# Side-chain replacements in a nanobody against ribosomal protein bL12

An isoleucine on a strand, directly after two consecutive glycines, marked the nanobody's site on large ribosomal subunit protein bL12 from Xylella fastidiosa.

Target sequence: MSLTNEKIVEAIAEKSIMEVMELVKAIEDRFGVSAAAPVMVSGSAAAAAPVEEQTEFTVTLKEAGAKKVEVIKAVRAVTGLGLKEAKDLTEAGGILKEAVSKEEAEKIKKELEAAGATVEVK

Starting nanobody: EVQLVESGGGVVQPGGSLRLSCAASGFTKRPRNAYWYRQAAGIERELIASIISGEPGKYVDSVKGRFTISRDNSENTMYLQMNSLRAEDTGLYYCATIYFVRGYASLVWGQGTLVTVSS

The predicted pose of the binder on its target:
């Protein structure tokens, strides 16, 4: 009868770091493989995560402006939506892209502003 | 699995009121914008109201002043309050939002809720 994964994890949690490293080596020898870095269990203090700069941006159409036809064209190009849906989105406003880089978001914003739209990147 | 579920439709007399609800589930981020569409018999589905987070709702002229779009920030639910209903408001009412998969956008729709305005 084999040990469950939970039981194995509990046994490892009771060991010191040196004992865990010896266990990893024994596993490598038994199975003829090289494991990644040793697993740290219990008592490990993760370094405080650095404050990350925002890497994903959302581009939102706020106002279409006077040149609706030009904005609809840009919205179709940015979103990939059909003509009907792009026209609806242009008139209603809303998210055009999400989870894009700052550079891509600013490019989209510039293209839409050139067509006369008001766009928010955040 | 993202889903939108409309509710609150029914039969009402002209001049009456209904409140439609659109419950969103399965989204990893709360939808930031939402749309209401309606479809009368023999007509294309038309956009009638929209809202984006932090902004007032927008409306087509035929419903402006009678319908109010709103959302509950805590319940991930959007509403359409319909007042002074008229026979021409009869139709199937859908909510929708934009959903993105790997940079591609598509509209996600609910099943629709039927509103009938008759004397």
């Amino acid at each position: 009868m084999s040990l469950t994964n939970e039981k194995i994890v509990e046994a490892i949690a009771e060991k010191s770091i040196m004992e865990v490293m010896e266990l990893v080596k024994a596993i490598e020898d038994r199975f003829g493989v090289s494991a990644a870095a040793p697993v740290m269990v219990s008592g490990s203090a993760a370094a405080a995560a650095p404050v990350e700069e925002q890497t994903e941006f959302t581009v939102t159409l706020k106002e279409a402006g006077a040149k609706k036809v030009e904005v609809i064209k840009a919205v179709r190009a940015v979103t990939g939506l059909g003509l009907k849906e792009a026209k609806d989105l242009t008139e209603a406003g809303g998210i055009l892209k999400e989870a894009v880089s700052k550079e891509e978001a600013e490019k989209i914003k510039k293209e839409l502003e050139a067509a006369g739209a008001t766009v928010e990147v955040k | 699995e993202v889903q939108l579920v409309e509710s609150g439709g029914g039969v009402v007399q002209p001049g009456g009121s209904l409140r439609l609800s659109c419950a969103a589930s399965g989204f990893t981020k709360r939808p930031r914008n939402a749309y209401w569409y309606r479809q009368a018999a023999g007509i294309e589905r038309e956009l009638i109201a929209s809202i984006i987070s932090g902004e007032p709702g927008k409306y087509v002229d035929s419903v402006k002043g009678r319908f109010t779009i709103s959302r509950d920030n805590s319940e991930n639910t959007m509403y359409l309050q319909m007042n002074s209903l008229r026979a021409e408001d009869t139709g199937l009412y859908y909510c929708a939002t934009i959903y993105f998969v790997r940079g591609y956008a598509s509209l996600v729709w609910g099943q629709g809720t039927l509103v009938t305005v008759s004397s």

Numbering is sequential along each chain and follows no antibody scheme; residues belong to the nanobody unless assigned to the target. That isoleucine, target I95, initially lay against R32 and N33 of CDR1 and F100 of CDR3, while framework residues Y37 and L47 met a helix at target D88. All structures and outcomes below were computed from models of the interface, and none was measured. Each mutant was made from, and compared with, the best design so far, called the template.

## 1. N33Q+E55L

N33Q+E55L was predicted to boost binding and became the template. Q33 kept the asparagine's packing against target G94 and I95 and added a hydrogen bond to the I95 backbone, plausibly through its longer reach. In CDR2, L55 gave up a salt bridge to target K62 and found no steady partner. R32 also gained a hydrogen bond to target T58, and I52 a contact with target G93. Neither replacement was tested alone.

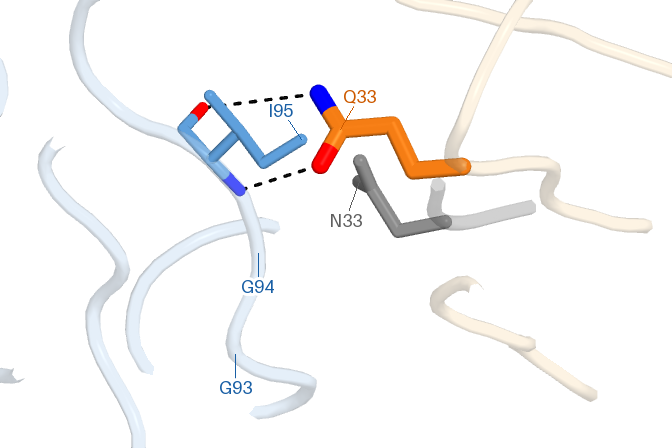
N33Q beside target G93, G94 and I95, with the old side chain gray, the new one orange and target residues blue. Here and below, any dashes link polar atoms that lie close in one sampled model; the text counts only contacts that most of the models share.

## 2. G103W

G103W left predicted binding essentially unchanged, and the template was retained. This CDR3 position bonded to target K97 through its backbone, which tryptophan also did, without adding a contact through its ring. Hydrogen bonds from Y35 and K58 to the backbone of target G93 and K62, respectively, disappeared at no evident net cost.

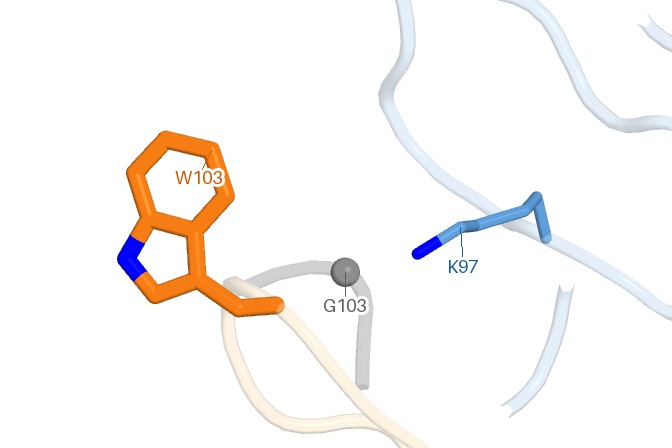
G103W beside target K97.

## 3. K29G+R32L

The CDR1 pair K29G+R32L was predicted to diminish binding slightly and was dropped. K29 had only grazed target E98, and glycine made no lasting contact. L32 still lay against target I95 but could supply neither arginine's hydrogen bond to target T58 nor its salt bridge to target E98. New packing by F100 and Y104 may have partly offset those losses.

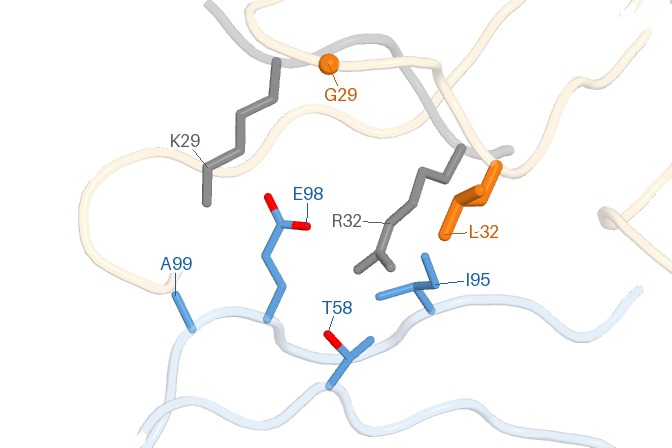
K29G and R32L with target T58, I95 and E98.

## 4. S50Y+K58Y

Predicted binding was greatly diminished by S50Y+K58Y, which was discarded. In the template's CDR2, S50 had brushed target A92, and K58 had donated hydrogen bonds to the backbone of target K62 and A92. The mutant could not be placed reliably on the target, so its contacts were unknown. Two aromatic rings may have been too bulky so near the target's backbone.

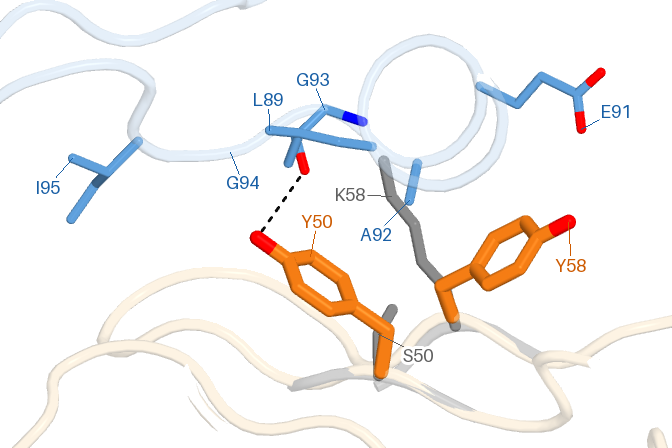
S50Y and K58Y near target A92, G93 and G94, with the old nanobody superimposed on the new pose.

## 5. L107F

L107F was predicted to boost binding and was carried forward. Leucine at this CDR3 position had rested against target E85; phenylalanine kept that contact and also reached target L81. The broader ring probably covered more nonpolar surface where the target's loop led into the helix.

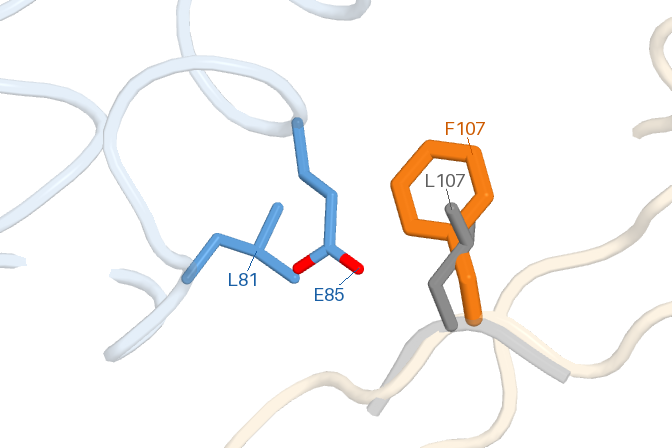
L107F with target L81 and E85.

## 6. F100Y+A105K

F100Y+A105K sharply diminished computed binding and was not kept. F100 had packed against target I95, L96 and E98, whereas Y100 made only a hydrogen bond to target K97. K105 kept alanine's contacts with target T79 and L81 and reached target L96, but lost the backbone-to-backbone hydrogen bond to target T79. Y37 and L47 also stopped packing against target D88. Either replacement could have unsettled the interface.

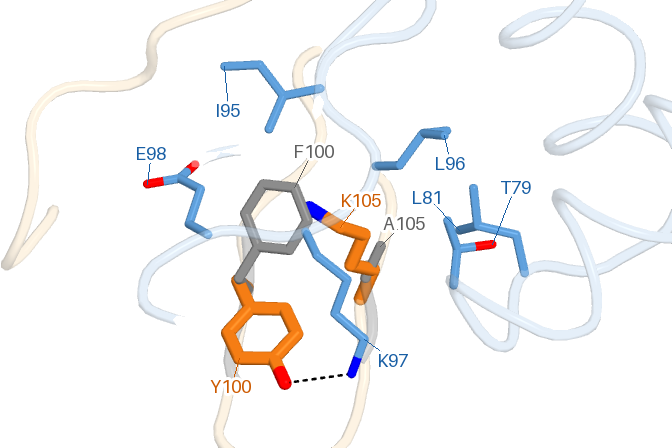
F100Y and A105K with target T79, L81 and I95 to E98.

## 7. Y99R+Y104L

A boost in binding was predicted for Y99R+Y104L, and both CDR3 replacements entered the template. Position 99 had no stable contact before or after. Y104 had skimmed target T79, and L104 touched target T79 and G80 just as lightly. The contacts did not explain the gain.

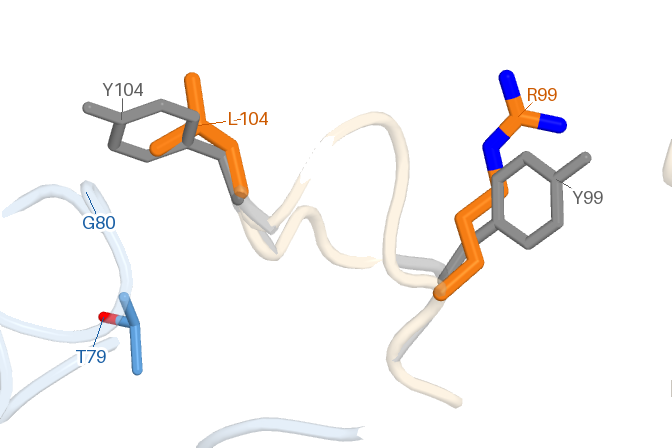
Y99R and Y104L with target T79 and G80.

## 8. S50V+F100E

S50V+F100E was predicted to diminish binding greatly, so the template stood. V50 pressed more fully against target A92 than serine had. E100 traded the ring's packing along target I95, L96 and E98 for a salt bridge to target K97. The nanobody shifted, Y35 lost its contacts with target A92 and G93, and R32 approached the like charge of target K122. An ion pair seemed a poor substitute for aromatic packing, although valine may have shared the blame.

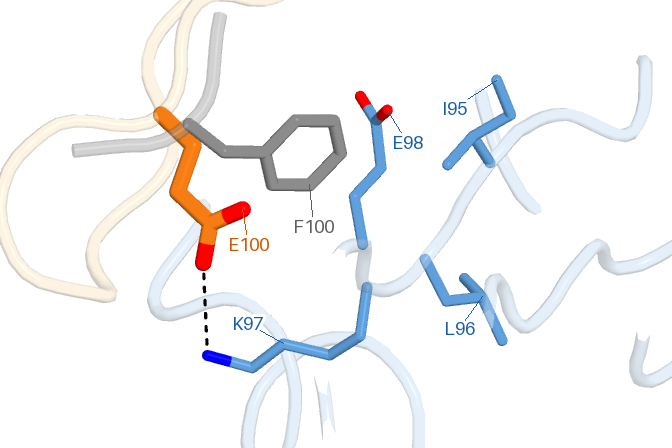
F100E beside target I95, L96, K97 and E98.

## 9. G57P

G57P gave a slight boost to predicted binding and was adopted. Neither residue made steady contact with the target. Proline restricts the backbone and may have stiffened CDR2, but the contacts offered no explanation.

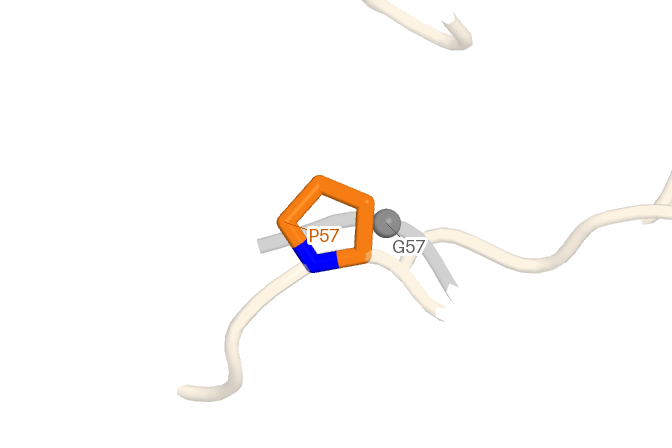
G57P, with no target residue near enough to be drawn.

## 10. R32H+F100Y

With R32H+F100Y, modelled binding diminished steeply, and the mutant was set aside. The shorter, largely neutral histidine stayed against target I95 but lost arginine's polar links to target T58 and E98. Y100 formed a hydrogen bond to the backbone of target I95 and kept packing on target I95 and E98, but no longer on target L96 and K97. A new salt bridge from E44 to target K84 evidently did not compensate.

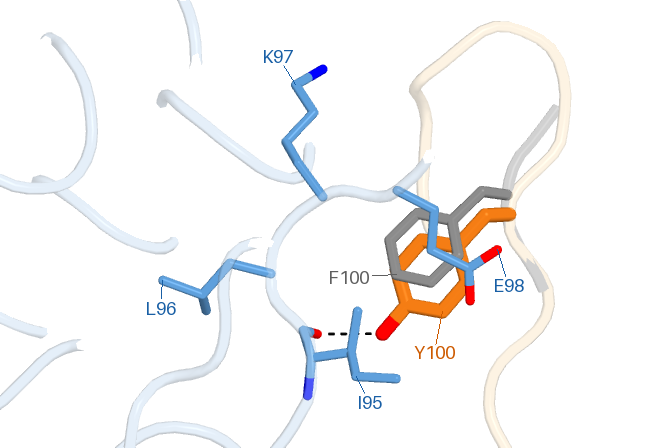
F100Y with target I95, L96, K97 and E98.

## 11. R32F+I52W

R32F+I52W was predicted to diminish binding severely and was rejected. F32 retained none of arginine's contacts with target T58, I95 and E98, although R30 took over the last two partners. I52 had lain on target G93 and G94, whereas W52 met target T60 and G94, and both Y35 and K58 lost a hydrogen bond to the target's backbone. The missing arginine, crowding by tryptophan, or both could have been responsible.

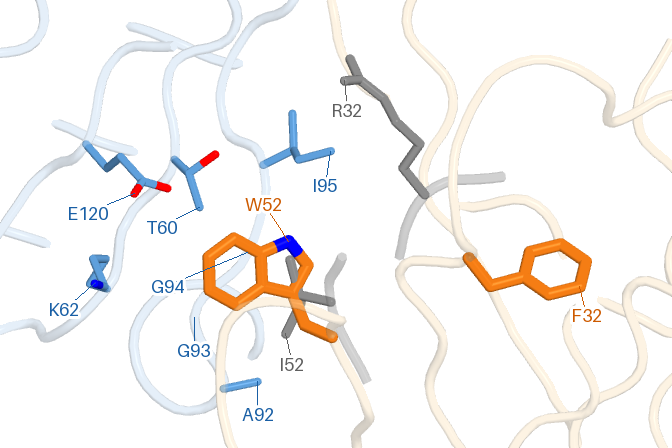
R32F and I52W with target T60, K62, G93, G94 and I95.

## 12. F100Y

On its own, F100Y diminished predicted binding, and phenylalanine was retained. Tyrosine formed hydrogen bonds to the backbone of target L96 and K97 and still packed there, but left target I95 and E98. R32 also came off target I95, and Y35 off target A92 and G93. Accommodating the hydroxyl apparently cost more in packing than it returned. Mutant 10 had fared worse from the same template, suggesting that R32H added a penalty.

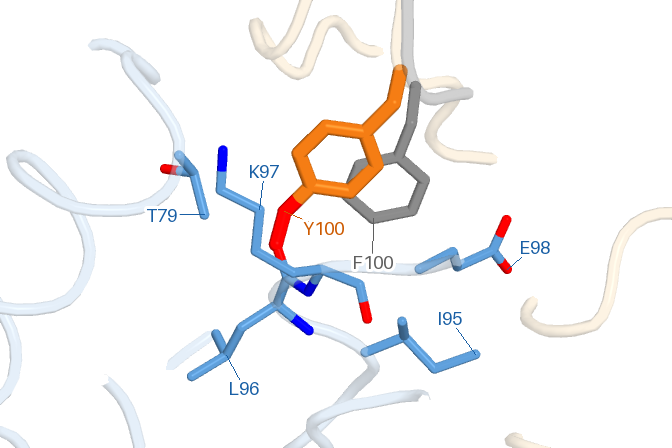
F100Y with target T79 and I95 to E98.

## 13. G103W+S106V

No appreciable change in binding was predicted for G103W+S106V, and neither replacement was adopted. W103 again preserved only the backbone hydrogen bond to target K97, while V106 lost serine's faint contact with target L81. K29 gained a salt bridge to target E98 without apparent net benefit.

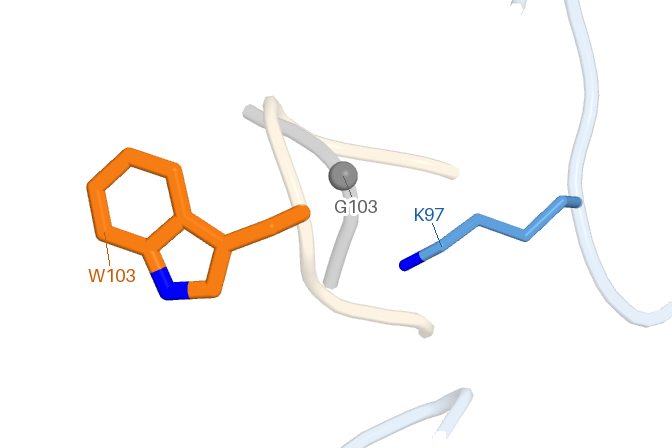
G103W next to target K97.

## 14. Y35E

Y35E was predicted to diminish binding greatly and was not kept. Tyrosine had covered target A92 and bonded to the backbone of target G93; glutamate scarcely reached either. Y37 lost its hydrogen bond to target D88 and L47 its packing there, although E44 and R45 gained salt bridges. Because mutant 2 had tolerated losing the Y35 hydrogen bond, the likelier causes were the missing ring or a negative charge near the target's acidic helix.

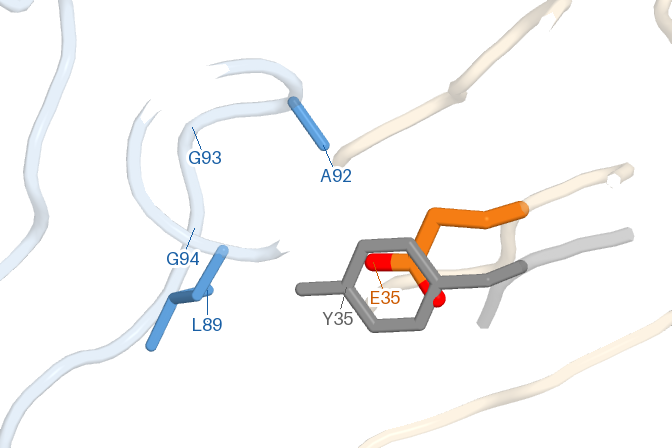
Y35E with target L89, A92, G93 and G94.

## The resulting design and the target's preferences

The best design was mutant 9, carrying N33Q+E55L+G57P+Y99R+Y104L+L107F. It was predicted to bind far better than the starting nanobody, with a confidently modelled interface.

Final nanobody: EVQLVESGGGVVQPGGSLRLSCAASGFTKRPRQAYWYRQAAGIERELIASIISGLPPKYVDSVKGRFTISRDNSENTMYLQMNSLRAEDTGLYYCATIRFVRGLASFVWGQGTLVTVSS

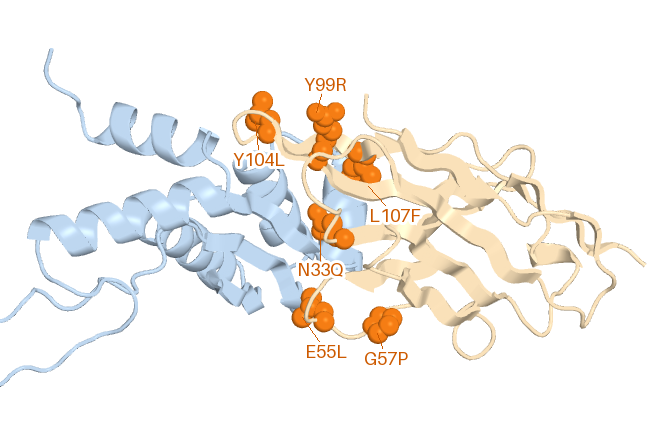
The final complex, with the target pale blue, the nanobody pale orange and side chains that differ from the start as orange spheres.

The predictions favored close packing around target I95, supported by hydrogen bonds to the target's backbone. They preferred phenylalanine at 100 along that strand, arginine at 32 to reach target T58 and E98, tyrosine at 35 over target A92, and phenylalanine at 107 against target L81 and E85. Glutamine at 33, lysine at 58 and alanine at 105 supplied backbone bonds, though these positions were varied only in pairs. Y37 and L47, never varied, covered target D88.

Extra bulk at 103 brought no predicted benefit. The models disfavored tyrosine at 100, glutamate at 35 and, within paired replacements, glutamate at 100 or large aromatics at 50, 52 and 58. New salt bridges and hydrogen bonds did not make up for lost aromatic packing at 35 or 100.